Side-chain choices for a minibinder against FliW

The binder covers a surface of FliW, a flagellar assembly factor from Bacillaceae, that is built mostly from loops and short helical stretches. Aromatic and aliphatic side chains lie there among polar and charged ones, and the 69-residue binder meets them with its first and third helices.

Target sequence: MKIATKYHGMQELAESEVLLFEEGLPGFGGEKKWVILPLTEENTFYVLQSAETANLAFILTSPFLTHPDYEFKLEEESVQAIGATQENITVFSIVSVKEPFKESTLNLQAPIVIDLKSRRGKQVILNDTNYEIRTPLFAKVESRGNDAC

Starting binder sequence: SPVRRMRAWYKPALALLLFFLKRQGYEPEGGRPQVERYYREVDRLRTPEEGLEFLRRVEREIARAKEQQ

All structures and effects described here come from computation, and none has been confirmed by experiment. Each mutant is made from the running best, initially the starting binder, and compared with it. A change is carried forward only when it improves on that design.

What does L16R, in the binder's first helix, do to binding?

Prediction: It is predicted to diminish binding greatly. Leucine rests against target F45 and F101, whereas the arginine mutant cannot be placed reliably on FliW. A longer, charged side chain probably fits poorly between these nonpolar rings.

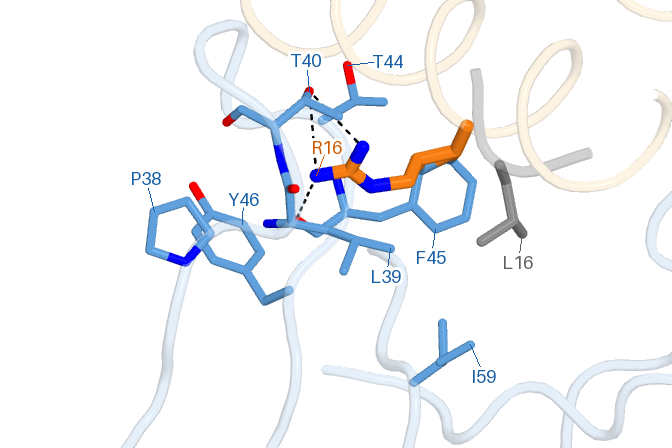
L16R near target L39, T40, F45 and I59, with the old side chain gray, the new one orange and target residues blue. Here and below, any dashes link polar atoms that lie close in one sampled model; the description keeps to bonds found in a majority of the models.

How does W9L, earlier in the same helix, compare with the start?

Prediction: The predicted effect is positive, and this mutant becomes the running best. Tryptophan spreads across target T44, F45, L65, T66, L137 and F138. Leucine keeps L65, T66 and F138, while binder L52 gains a contact with target V141. A smaller hydrophobic group may let the helices settle more comfortably, even though it touches less itself.

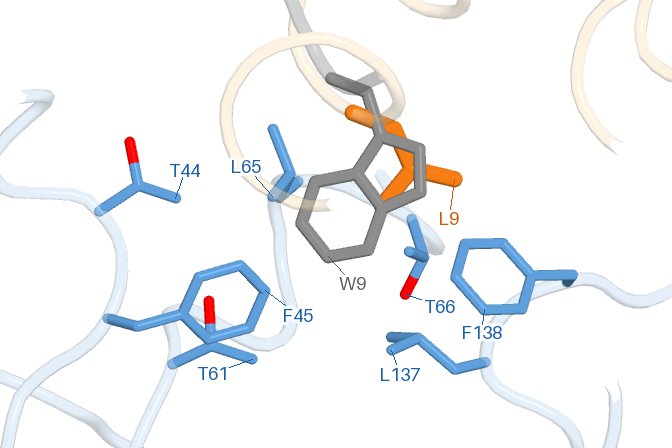
W9L among target T44, F45, L65, T66, L137 and F138.

With L9 in place, what follows from E49L in the third helix?

Prediction: Affinity is expected to fall sharply. Glutamate lies against target V141, but leucine finds no lasting partner, and binder L52 loses touch with target K102. Making a side chain more hydrophobic evidently does not ensure that it will pack against a nearby valine.

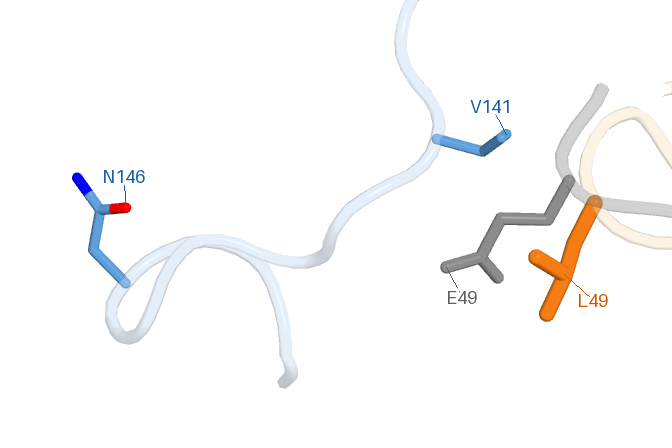
E49L with target V141 and N146.

Does the negative charge introduced by A8E matter in the first helix?

Prediction: Predicted binding is essentially unchanged, so alanine stays. Both side chains only graze target L65, and the loss of binder L52's contact with target V141 has no evident cost. Position 8 probably lies far enough toward the rim for a charge to remain in water.

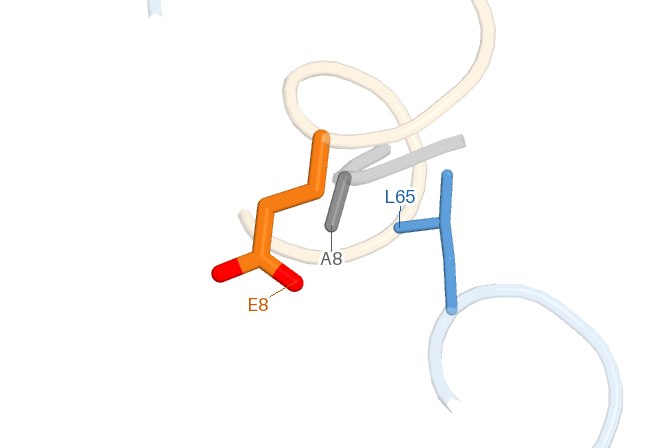
A8E beside target L65.

What happens with A63R, toward the end of the third helix?

Prediction: This change is predicted to boost binding and joins W9L in the running best. Alanine has no consistent contact with FliW, while arginine lies along target E99 and forms a salt bridge with it. The gain likely comes from having both the reach and the opposite charge to engage that glutamate.

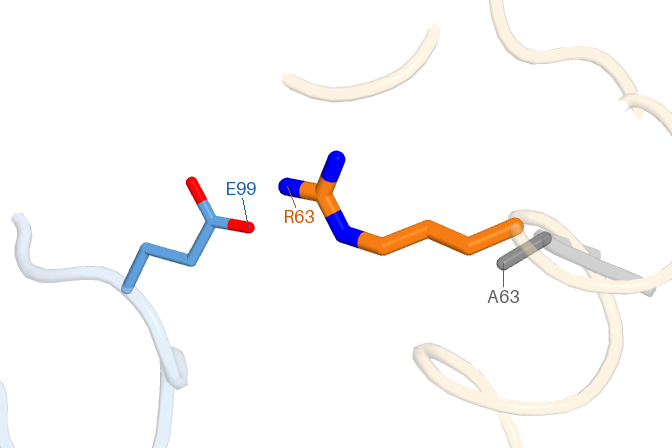
A63R and target E99.

How does W9L+A63R respond to Y10V in the first helix?

Prediction: The change is expected to reduce affinity. Tyrosine leans on target F138, and valine makes no stable contact in its place. Binder L16 also parts from target L39, and binder L55 from target F101. Valine seems too short to stand in for the ring, and its branching close to the backbone is generally less suited to a helix.

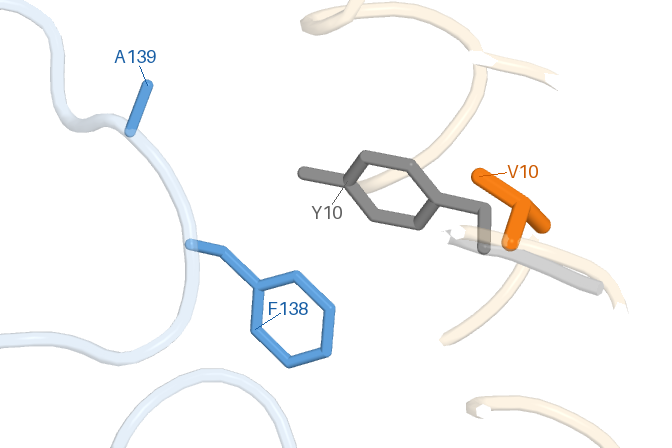
Y10V near target F138 and A139.

What is the effect of R23N, farther along the first helix?

Prediction: The predicted effect is negative. Both residues touch target Y7, but only arginine hydrogen-bonds to the backbone of target K6. Other contacts shift too, with binder F20 losing target Y7 and I59 as binder L16 picks up I59. Asparagine can form hydrogen bonds, but it probably lacks the length to secure this end of the interface.

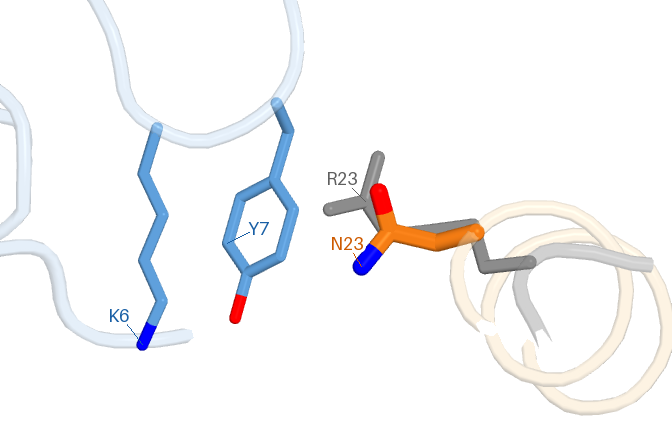
R23N beside target K6 and Y7.

P12F replaces a proline in the first helix with an aromatic residue. What is the result?

Prediction: Binding is predicted to diminish steeply. Proline nestles against target E42, T44 and F45, and with phenylalanine no dependable bound arrangement emerges. Although proline often disrupts helices, here its compact ring, or the backbone shape it imposes, may suit the target loop.

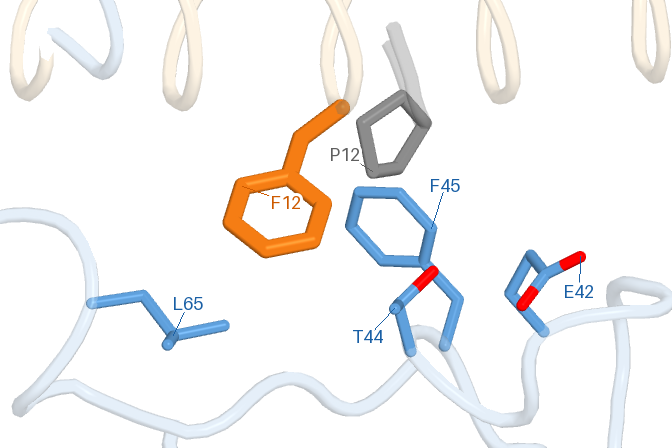
P12F with target E42, T44, F45 and L65.

Back at binder position 16, how does L16W fare?

Prediction: The predicted effect is strongly negative. In the running best, leucine sits among target L39, F45 and F101, while the tryptophan mutant's placement is uncertain. Since uncharged tryptophan and charged arginine both do poorly, limited room is a plausible shared cause.

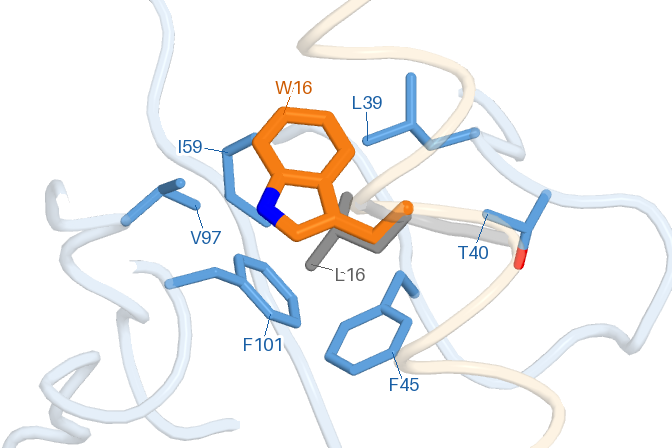
L16W, laid onto the earlier design's pose, among target L39, F45, I59, V97 and F101.

E59D shortens an acidic side chain in the third helix by one carbon. What does that do?

Prediction: It is expected to reduce affinity greatly. Glutamate lies against target P100 and F101 and hydrogen-bonds to the F101 backbone. Aspartate merely brushes F101, and binder A13 loses its contact with that residue as well. With the charge unchanged, reach appears to be what matters.

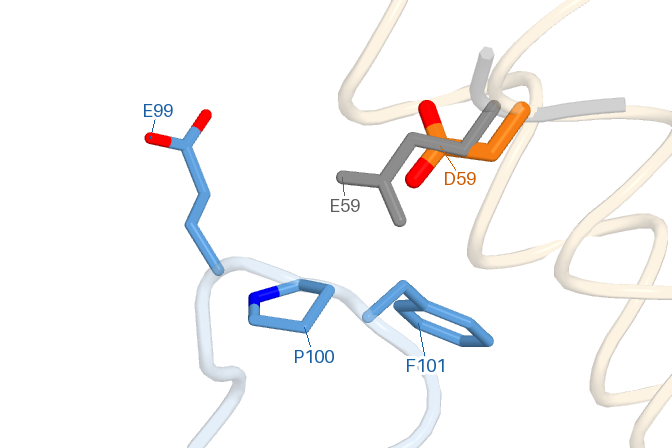
E59D near target E99, P100 and F101.

What comes of A8G, another change at binder position 8?

Prediction: A large drop in binding is predicted. Glycine skims target T44 and L65, much as alanine skims L65, and binder L9 loses its packing against L65. These small shifts hardly explain the size of the effect. Given that glutamate is tolerated here, glycine's flexibility may be loosening the helix that positions L9.

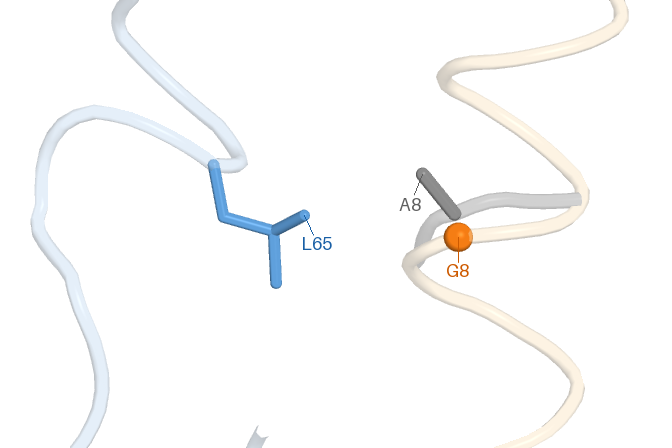
A8G next to target L65.

L9Y puts an aromatic ring back at binder position 9. How does it compare with leucine?

Prediction: It is predicted to diminish binding severely, so L9 stays. Tyrosine keeps target T66 and F138 and adds a hydrogen bond to the backbone of target L137. However, it gives up target L65, and binder A13 separates from target F101. Together with the tryptophan result, this suggests that a compact aliphatic group fits better than a large ring, even one that brings a hydrogen bond.

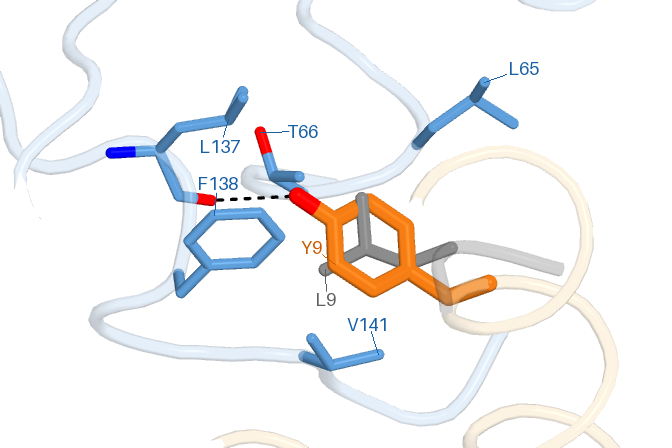
L9Y among target L65, T66, L137 and F138.

What does the longer side chain of A13M do in the middle of the first helix?

Prediction: Expected affinity stays about level, and alanine is retained. Alanine touches target F101 and F138, whereas methionine reaches F45, L137 and F138. Meanwhile binder L9 loses target T66 and F138, and binder L16 trades target L39 for V97. The new packing may simply offset what is displaced.

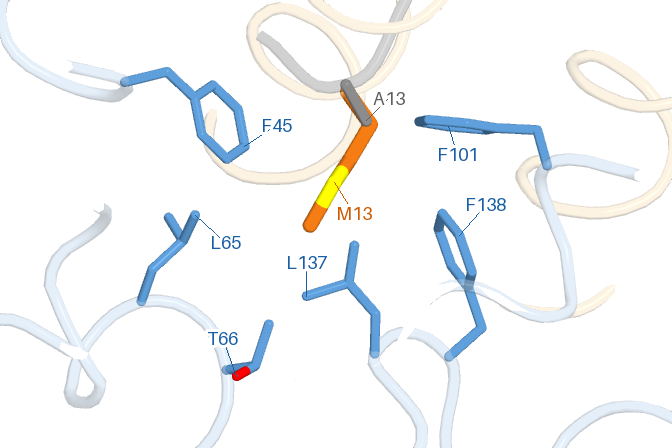
A13M with target F45, F101, L137 and F138.

How does an aliphatic side chain behave at binder position 12, as in P12L?

Prediction: Its predicted effect is large and negative. Proline's fit against target E42, T44 and F45 gives way to a complex too uncertain to interpret. Leucine is a good helix former, yet it shares phenylalanine's outcome, which supports the idea that this spot needs proline's small size or particular geometry.

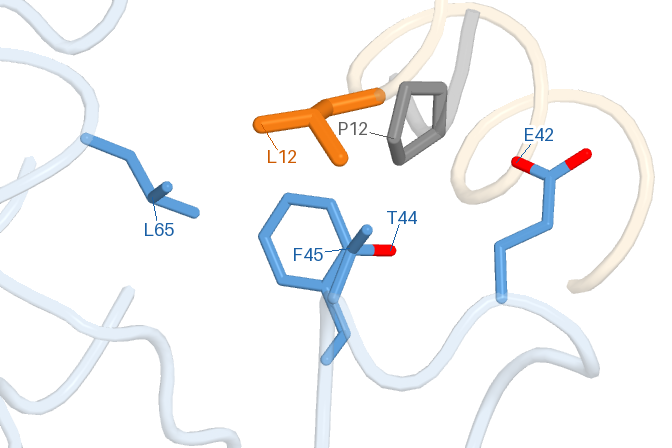
P12L near target E42, T44, F45 and L65.

R56D reverses a charge on the third helix. What follows?

Prediction: The change is expected to enhance affinity and is added to the running best. Arginine rests against target K102, placing like charges together. Aspartate keeps that contact and forms a salt bridge, and binder E59 no longer sits close to the similarly charged target E99. Better charge pairing is the likely source of the gain.

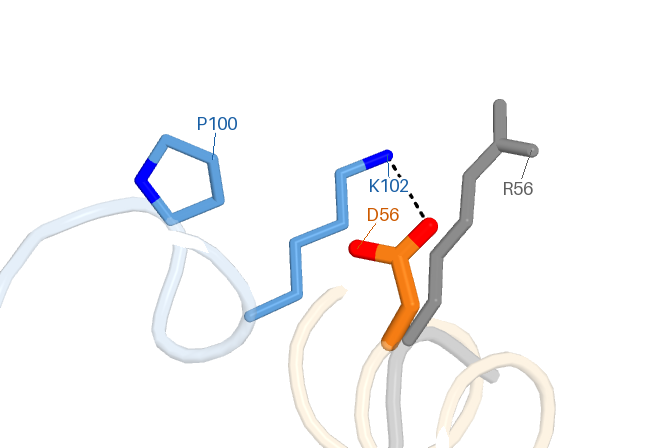
R56D beside target P100 and K102.

What happens when F19M exchanges a ring for a flexible chain in the first helix?

Prediction: The predicted effect is about neutral, and phenylalanine is kept. Either residue lies against target Y7 and L39, suggesting that this patch needs hydrophobic bulk more than an aromatic ring.

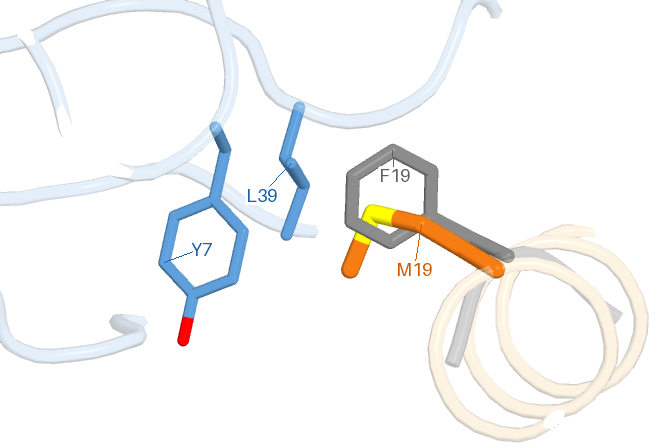
F19M with target Y7 and L39.

The best design overall is W9L+R56D+A63R. It is predicted to bind far better than the start, and its interface is modelled with confidence.

Final binder sequence: SPVRRMRALYKPALALLLFFLKRQGYEPEGGRPQVERYYREVDRLRTPEEGLEFLDRVEREIRRAKEQQ

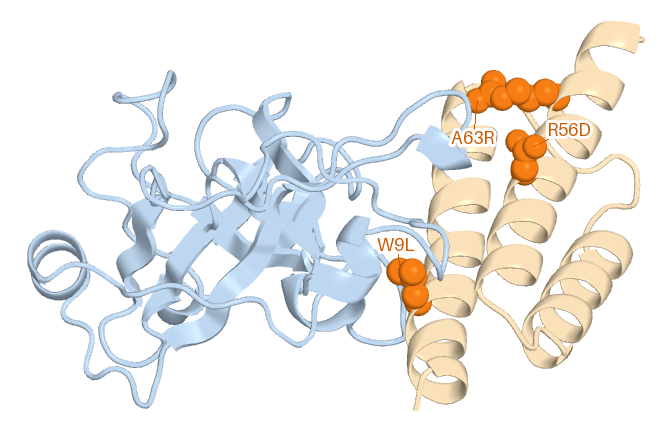
The whole final complex, with FliW pale blue, the binder pale orange and the side chains that differ from the start as orange spheres.

Against this face of FliW, the predictions favor a first helix with closely fitted hydrophobic side chains. Binder L9 covers target L65, T66 and F138, binder P12 meets target E42, T44 and F45, and binder L16 sits among target L39, F45 and F101. Binder Y10 supplies a ring for target F138, and binder R23 has the length to reach the backbone of target K6. There is more freedom at binder positions 13 and 19, which accept methionine, and at position 8, which accepts glutamate.

On the third helix, the predictions favor polar side chains of matching length and charge: glutamate at 49 beside target V141, aspartate at 56 for target K102, glutamate at 59 for the backbone of target F101, and arginine at 63 for target E99. They disfavor large rings at binder position 9, bulkier replacements at 12 or 16, glycine at 8, leucine at 49, and shorter side chains at 10, 23 or 59.